A nanobody against the death domain of Drosophila Unc-5, substitution by substitution

The chain of this target ends in an isoleucine, a greasy residue in a loop, set among helices that are themselves largely greasy on the side a binder sees. The target is the death domain of the netrin receptor Unc-5 from Drosophila melanogaster, a receptor best known for steering growing axons. The binder is a nanobody, which reaches the site with its three variable loops, CDR1, CDR2 and CDR3. Structures and changes in binding alike are computed, not measured, and whether any of these designs really binds is unknown.

Target sequence: LICGALDPPRADERDWRLLAKKLNTDRYIAYFATKASPTEQILNLWECRANSSPGSSSNSVSHTIMALLLTLKEMGRQDVLDIIVETI
Starting nanobody sequence: EVQLVESGGGLVQPGGSLRLSCTASGMIDIIVVMGWYRQAPGNQRELAATISFDGRTKYADSVKGRFTISRDKNTVYLQMNSLKPEDTAVYYCHLGVLYGPFSARSYWGQGTQVTVSS

Backbone model:
């Protein structure tokens, strides 16, 4: 779903590489590039870090999901948002 | 537990108007899409109108210009104008919710009958 839309590389780099940067996981980009789905690895790591962060006062699942949706919009990837909306 | 409460259906003459509403309640955090699907006797359920979390709307071609969907927090409305007998169907509220990047759920209302009789 999301992985299928972001895993293919784009010339403008608005793919899993930009997602990794926006989600503060870009130091692992070389590692993610070795995986079948870099997006899946990014989201798993980000979700794990968000849930275990001692500084997170809003660590509910709903706040994590809203942040992801807004990140996709900020990346200019409305096509991914449309896929999420249409697949549900 | 998520519950959908639908209202506004009924019997109208051709050319008339109805306003459907659907309120979602329960443990709902992120509603990604809300909308209305309809099913006439002998047909498959089809999309009538949806509205996404960012306000974008989608309509079936058969209702464009006549139906208007809108959302206020957890309530979705469908304004149906210029109703035709072919709009006669059971209208189901639909709610799409994300609980995680890989965890989505759909919820459906019980359905409300809309009958347009000449």
């Amino acid at each position: 779903l999301i992985c299928g839309a972001l895993d293919p590389p784009r010339a403008d780099e608005r793919d899993w590489r930009l997602l990794a940067k926006k989600l503060n996981t870009d130091r692992y980009i070389a590692y993610f590039a070795t995986k079948a789905s870099p997006t899946e690895q990014i989201l798993n790591l980000w979700e794990c870090r968000a849930n275990s962060s001692p500084g997170s006062s809003s660590n509910s699942v709903s706040h994590t999901i809203m942040a992801l949706l807004l990140t996709l919009k900020e990346m200019g990837r409305q096509d991914v948002l449309d896929i999420i909306v249409e697949t549900i | 537990e998520v519950q959908l409460v639908e209202s506004g259906g009924g019997l109208v003459q051709p050319g008339g108007s109805l306003r459907l509403s659907c309120t979602a309640s329960g443990m709902i955090d992120i509603i990604v899409v809300m909308g209305w699907y309809r099913q006439a006797p002998g047909n498959q359920r089809e999309l009538a109108a949806t509205i996404s979390f960012d306000g974008r709307t989608k309509y079936a071609d058969s209702v464009k210009g006549r139906f208007t969907i809108s959302r206020d927090k957890n309530t979705v409305y469908l304004q149906m104008n210029s109703l035709k007998p072919e709009d006669t169907a059971v209208y189901y509220c639909h709610l799409g919710v994300l609980y995680g990047p890989f965890s989505a759920r759909s919820y459906w209302g019980q359905g409300t009958q809309v009958t347009v009789s000449s």

Residues are numbered sequentially along each chain shown, not by an antibody scheme. That last target residue is I88, and in the starting design the binder's V32, L98 and A104 all lean on it. Nearby, I30 (CDR1) lies against target S62, I65 and M66, and F53 (CDR2) covers target L69 and L81. At the far end of CDR3, P101 and F102 meet target L43, with E47 and E40 beside it. The polar contacts are fewer: in CDR2, D54 hydrogen-bonds to target Q78 and R56 forms a salt bridge with target D82.

The first mutant carries D29->Q + R56->L + Y99->T. D29 (CDR1) rests on target S62, R56 lies along target Q78 as well as pairing with D82, and Y99 (CDR3) only grazes target V61 and I65. Predicted affinity stays level, so the starting design remains the parent. L56 keeps just a faint touch on Q78 and the salt bridge is gone, while the unchanged L98 now also reaches target L69. Perhaps that added greasy contact offsets the lost charge pair, though three substitutions together cannot settle it.

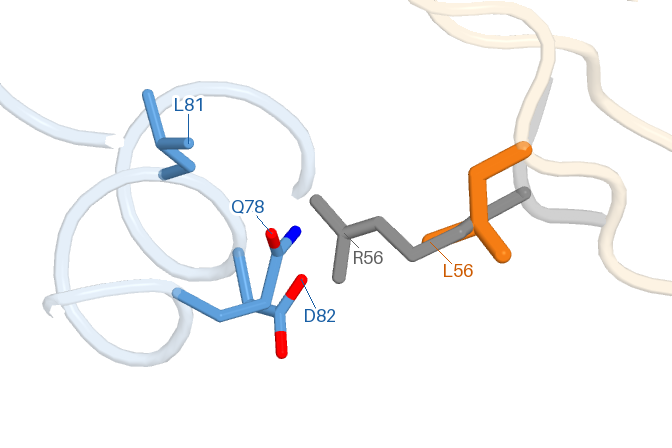
R56->L beside target Q78, L81 and D82, with the old side chain in gray, the new one in orange and the target's residues in blue. Here and below, any dashes link polar atoms that lie close in one sampled model; the discussion ignores those that don't recur across predictions.

The next mutant is D29->N + P101->A. D29 again starts against target S62, and P101, in CDR3, sits on target L43 and E47. Binding is predicted to be about as strong as the parent's, and neither substitution is kept. N29 stays on S62 and adds a hydrogen bond to it; A101 holds both of its old neighbors, and its backbone hydrogen-bonds to E47. The extra hydrogen bonds bring no computed gain, possibly because they replace bonds to water.

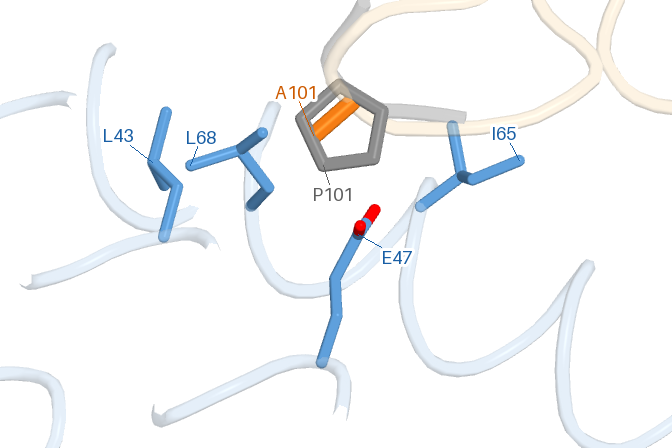
P101->A, with target L43, E47, I65 and L68.

I30->F is a single substitution in CDR1, where I30 touches target S62, I65 and M66. This mutant is predicted to bind more tightly, and it becomes the parent. F30 keeps I65 and M66, gives up S62 and reaches L69, while the neighboring D29 now hydrogen-bonds to S62 through its backbone. The likely reason is size: a flat aromatic ring covers more of this greasy surface than isoleucine does.

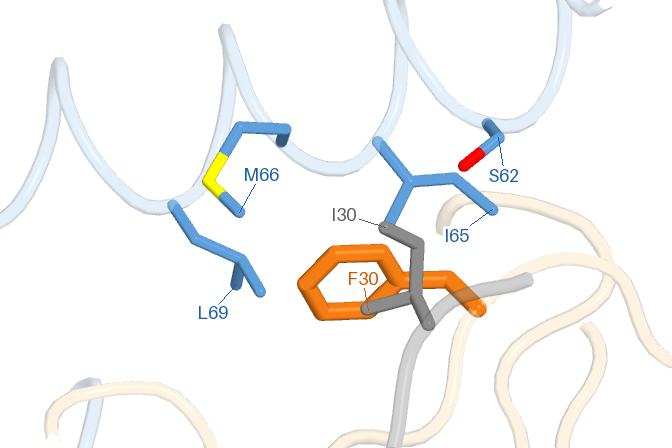
I30->F over target S62, I65, M66 and L69.

A104->T is also made alone, late in CDR3, where A104 lies against target I88. The change is computed to be neutral, and A104 stays in the parent. T104 still rests on I88, and the binder's H94 joins it there, but L98 lets go of the same residue. Contacts around I88 are thus exchanged more than added, which may be why nothing moves.

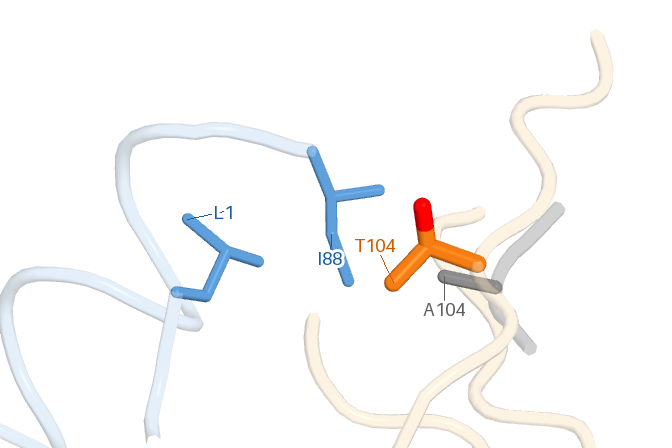
A104->T near target L1 and I88.

D29->E + D54->Q + Y99->I touches all three loops. In the current parent, D29 sits by target V61 with its backbone bonded to S62, D54 now makes a salt bridge with target K73, and Y99 grazes V61 and I65. Predicted affinity rises, and all three substitutions are carried forward. E29 and I99 keep the contacts of the residues they replace. Q54 trades the salt bridge for a hydrogen bond to Q78, F53 adds V85, L98 adds I84 and F102 adds C3, though R56 no longer lies along Q78. A neutral side chain may suit position 54 better than a charged one, but no variant separates the three.

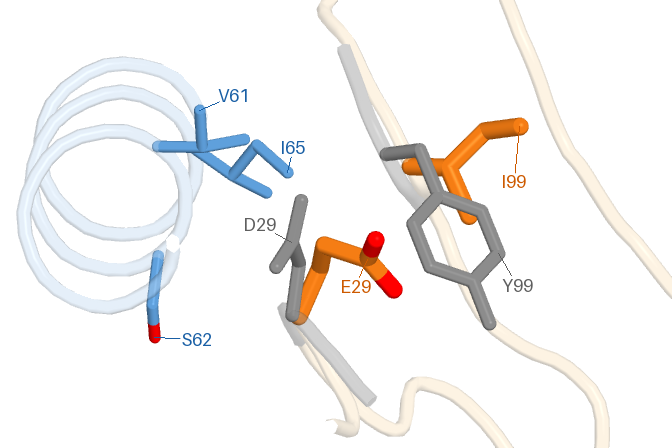
D29->E and Y99->I, with target V61, S62 and I65.

The following mutant combines E29->L + F53->L + V97->I. E29 holds its backbone bond to target S62, F53 covers target L69 and V85, and V97 (CDR3) has a slight contact with target I88. Together these are predicted to diminish binding severely, and the parent stands. The model offers no trustworthy placement for this mutant, so its contacts cannot be read. Losing the aromatic ring at 53 is one plausible cause among three.

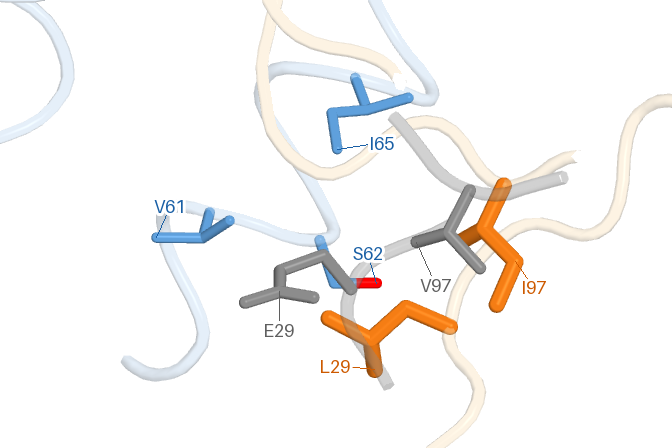
E29->L and V97->I, shown with target V61, S62 and I65.

G96->L is tested by itself. G96, in CDR3, comes only lightly near target I88 and has no side chain. The substitution is computed to be strongly unfavorable, and G96 remains. No reliable pose comes with it. Since nothing else changes, the leucine itself is responsible in the model, most likely because there is little room for a bulky side chain here.

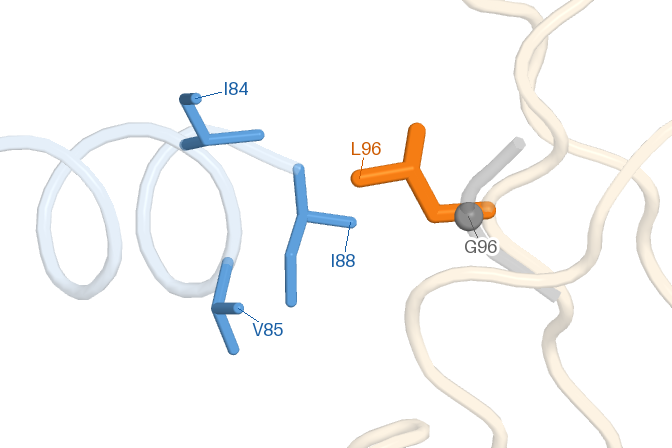
G96->L beside target I84, V85 and I88.

Next comes Q54->M + V97->W + L98->I. Q54 hydrogen-bonds to target Q78, V97 skims target I88, and L98 is well buried against target I65, L69, I84 and I88. This mutant is predicted to bind far more weakly, so the parent is unchanged. Its placement is too uncertain to list contacts. Methionine cannot replace the glutamine's hydrogen bond, and tryptophan is much larger than valine; either could contribute, as could the reshaped L98.

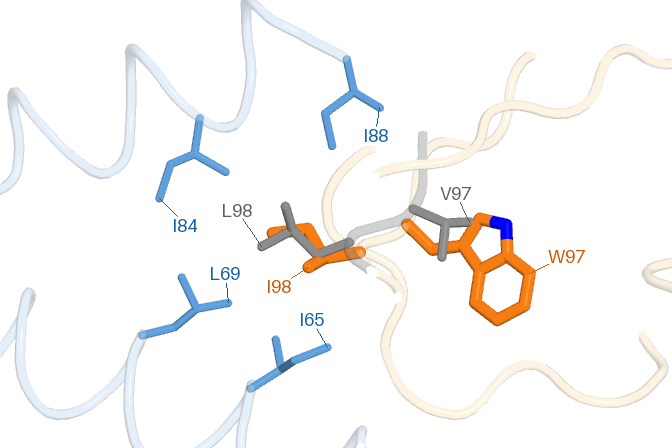
L98->I and V97->W, with target I65, L69, I84 and I88.

F30->R + Q54->R + L98->I puts two positive charges at the interface. F30 covers target I65, M66 and L69, Q54 bonds to target Q78, and L98 has the same four greasy neighbors as before. Predicted affinity falls steeply, and none of the three is kept. Again no dependable pose results. An arginine at 30 would set a charge against a greasy patch, a reasonable suspect, but the blame cannot be divided.

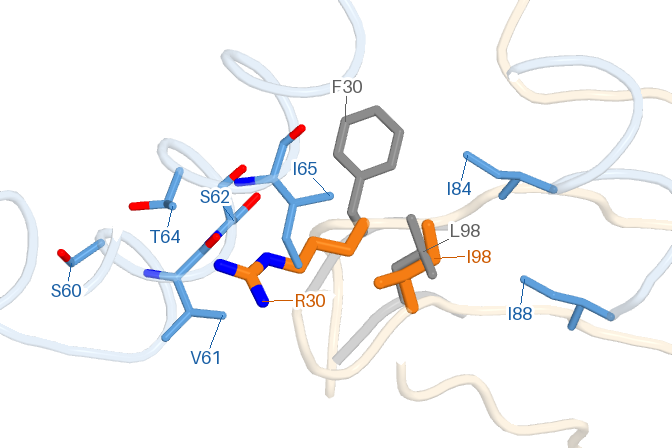
L98->I and F30->R, laid onto the earlier design's pose, with target S60, V61, S62, T64, I65, I84 and I88.

G100->S + A104->T returns to position 104 with a partner. G100 (CDR3) passes close to target I65 with little contact, and A104 rests on target I88. The pair is predicted to boost binding, and both substitutions join the parent. S100 touches no more than the glycine did, and T104 stays on I88. Around them V32 adds I84, H94 reaches I88 and P101 adds L68, while L98 leaves I88. A104->T alone changed nothing in an earlier parent, so S100 may matter, but the altered background could matter too.

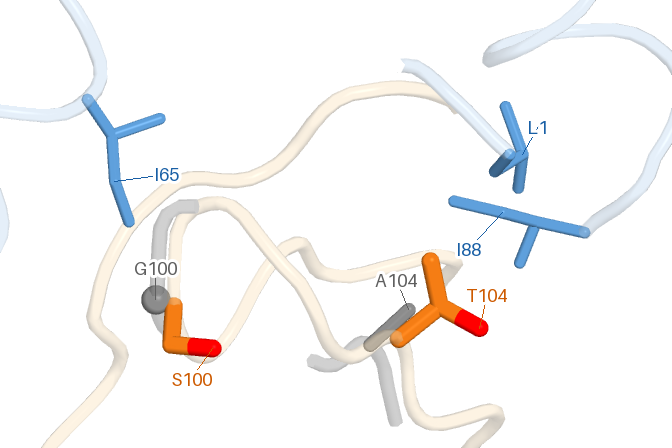
A104->T and G100->S, with target L1, I65 and I88.

F30->N + R56->K + G96->V follows. F30 still spans target I65, M66 and L69, R56 holds its salt bridge with target D82, and G96 has its light contact with target I88. The combination is predicted to bind much more weakly, and the parent is retained. No confident contacts can be assigned. Lysine preserves the positive charge at 56, so the likelier trouble is a small polar residue on the greasy patch at 30, or added bulk at 96.

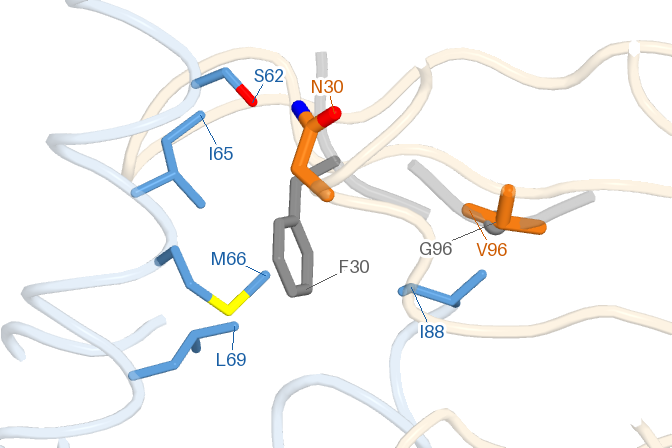
F30->N and G96->V, shown with target S62, I65, M66, L69 and I88.

G96->D + S100->T stays within CDR3. G96 lies near target I88 and S100 near target I65, each with only marginal contact. Binding is predicted to drop sharply, and both residues stay as they were. The modelled complex is too unsure to interpret. A charged side chain where glycine sat beside a greasy neighbor is the simplest explanation, though threonine at 100 is not cleared.

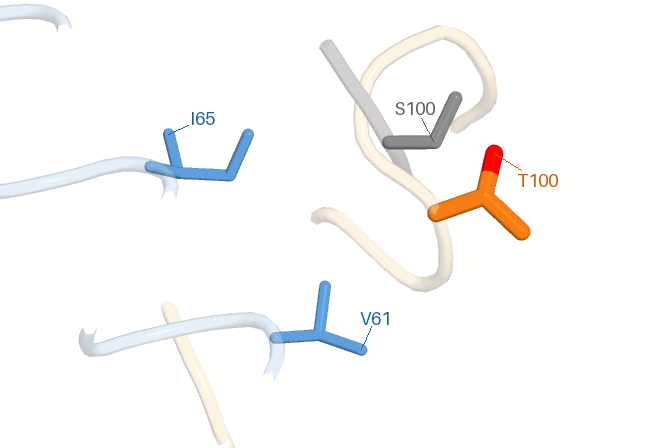
S100->T beside target V61 and I65.

V32->L + R56->H + L98->M again spans the three loops. V32 now lies against target I84, V85 and I88, R56 pairs with target D82, and L98 covers target I65, L69 and I84. The mutant is computed to be favorable, and all three substitutions enter the parent. Yet the contacts thin out: L32 keeps only I84, M98 keeps I65 and L69, H56 merely skims Q78 and D82, and H94 leaves I88. The contact list does not explain the gain. It does suggest that the salt bridge to D82 is not essential.

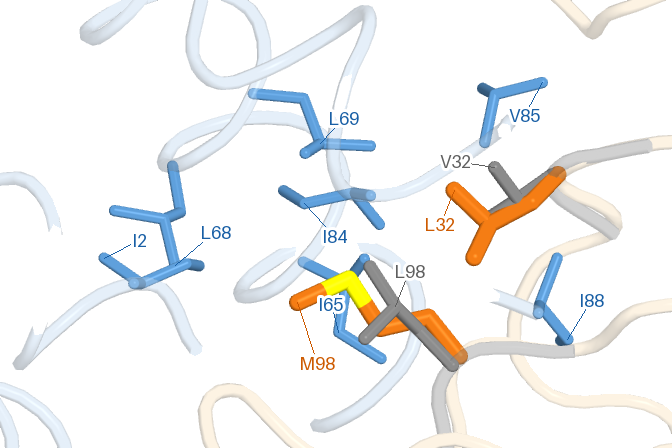
L98->M and V32->L among target I2, I65, L68, L69, I84, V85 and I88.

S52->V + T104->V replaces two hydroxyl-bearing residues with valine. S52 (CDR2) touches target V85, and T104 touches target I88. This mutant is predicted to bind more weakly, and the parent keeps S52 and T104. Both valines hold the old contacts, but L32 loses I84 and F53 loses L81 and V85. The extra bulk at 52 may disturb its neighbor F53, although the two substitutions were not separated.

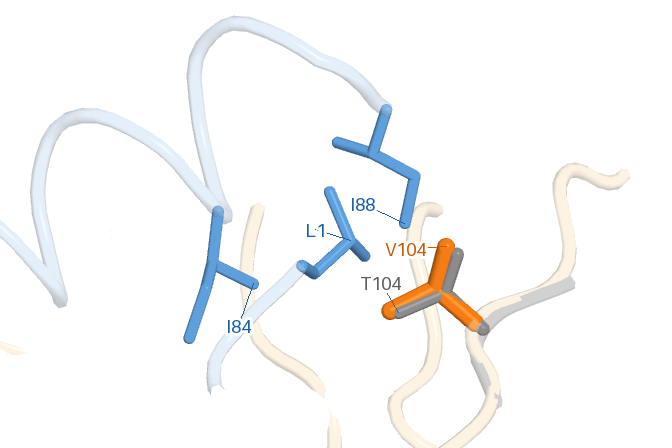
T104->V, with target L1, I84 and I88.

E29->D + F30->H + I99->L works on one corner of the site. E29's backbone bonds to target S62, F30 rests on target I65, M66 and L69, and I99 brushes target V61 and I65. Predicted affinity falls by a large margin, and the parent holds. H30 loses L69, D29 has only a slight touch on S62, L32 drops I84 and F53 drops L81, against small gains by H94 on I88 and M98 on I84. Histidine is more polar than phenylalanine, which probably suits this greasy patch less well.

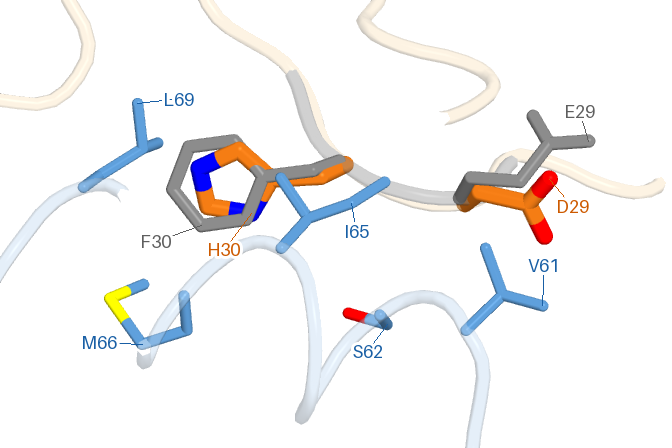
F30->H and E29->D, with target V61, S62, I65, M66 and L69.

L32->E + S52->T + G96->A comes next. L32 sits against target I84, S52 against target V85, and G96 lightly by target I88. The set is computed to be strongly unfavorable, and nothing is carried over. No usable pose is available. Glutamate would place a negative charge among greasy target residues, the most obvious liability of the three, but not an isolated one.

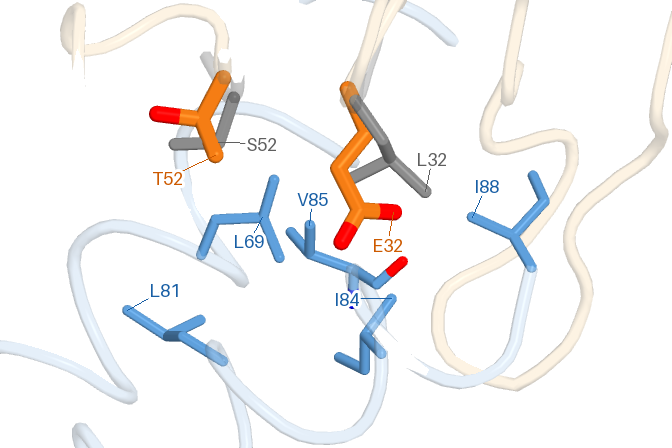
L32->E and S52->T, laid onto the earlier design's pose, with target L69, L81, I84, V85 and I88.

V33->I + S100->Y + S106->E is the last mutant. V33 (CDR1) lies on target V85, while S100 and S106 (CDR3) have only marginal contact with target I65 and I88 respectively. Together they are predicted to diminish binding, and the parent survives. Y100 does find new partners, a hydrogen bond to E47 and N51 and contact with V61, and I33 adds I88. But F53 loses L81, M98 loses L69 and P101 loses E47. Those losses may outweigh the gains, with the large tyrosine a possible cause.

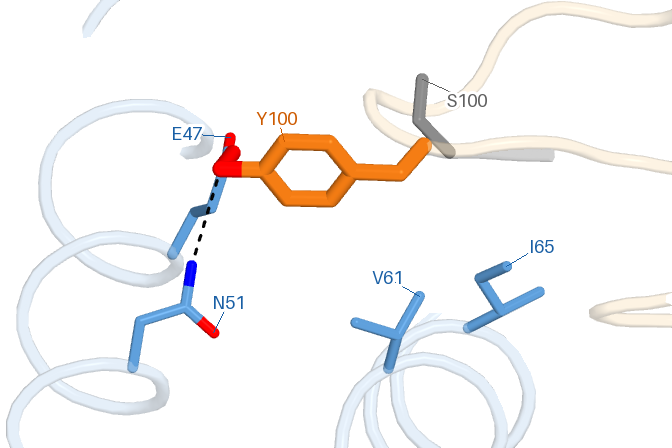
S100->Y, with target E47, N51, V61 and I65.

The overall best is therefore the parent set by V32->L + R56->H + L98->M. It differs from the starting design by D29->E, I30->F, V32->L, D54->Q, R56->H, L98->M, Y99->I, G100->S and A104->T, and it is predicted to bind far more tightly, with only moderate confidence in its modelled interface.

Best design: EVQLVESGGGLVQPGGSLRLSCTASGMIEFILVMGWYRQAPGNQRELAATISFQGHTKYADSVKGRFTISRDKNTVYLQMNSLKPEDTAVYYCHLGVMISPFSTRSYWGQGTQVTVSS

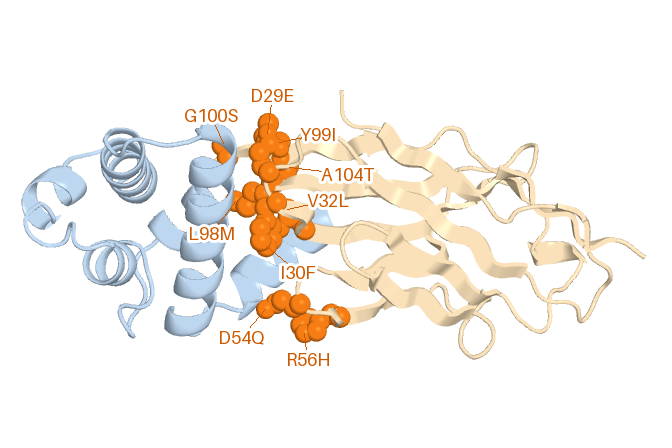
The whole complex, target in pale blue and binder in pale orange, with the side chains that differ from the starting design as orange spheres.

What this target wants, as far as the predictions go, is a greasy, well-fitted surface with a few neutral polar contacts. The firmest lesson is at position 30, where phenylalanine beats isoleucine on its own over target I65, M66 and L69; arginine, asparagine and histidine there all appear in mutants that fare far worse, though always in company. The other firm lesson is G96: leucine alone is very costly, and valine, aspartate and alanine each appear in a failing set, so the predictions favor leaving the glycine.

Elsewhere the evidence is shared between substitutions. Position 98 favors leucine or methionine against I65 and L69, while isoleucine occurs only in poor combinations. Position 32 favors leucine or valine near I84, and glutamate looks like a risk. F53 is best left aromatic over L69, L81 and V85, and V33 and S52 are best left alone beside V85. F102, never varied, keeps its place against C3, E40, L43 and N44, next to P101, where alanine was tolerated early on.

Among the polar positions, glutamine at 54 suits Q78, and glutamate at 29 accompanies a backbone bond to S62, though other polar residues were tolerated there earlier. Position 56 needs no salt bridge to D82, since leucine and histidine both appear in mutants that hold level or improve. At 104, a small residue, alanine or threonine, serves against I88, and at 100 serine looks a better choice than tyrosine or threonine. The predictions advise against charge on the greasy patch, bulk where CDR3 is tight, and counting new contacts as proof of a gain.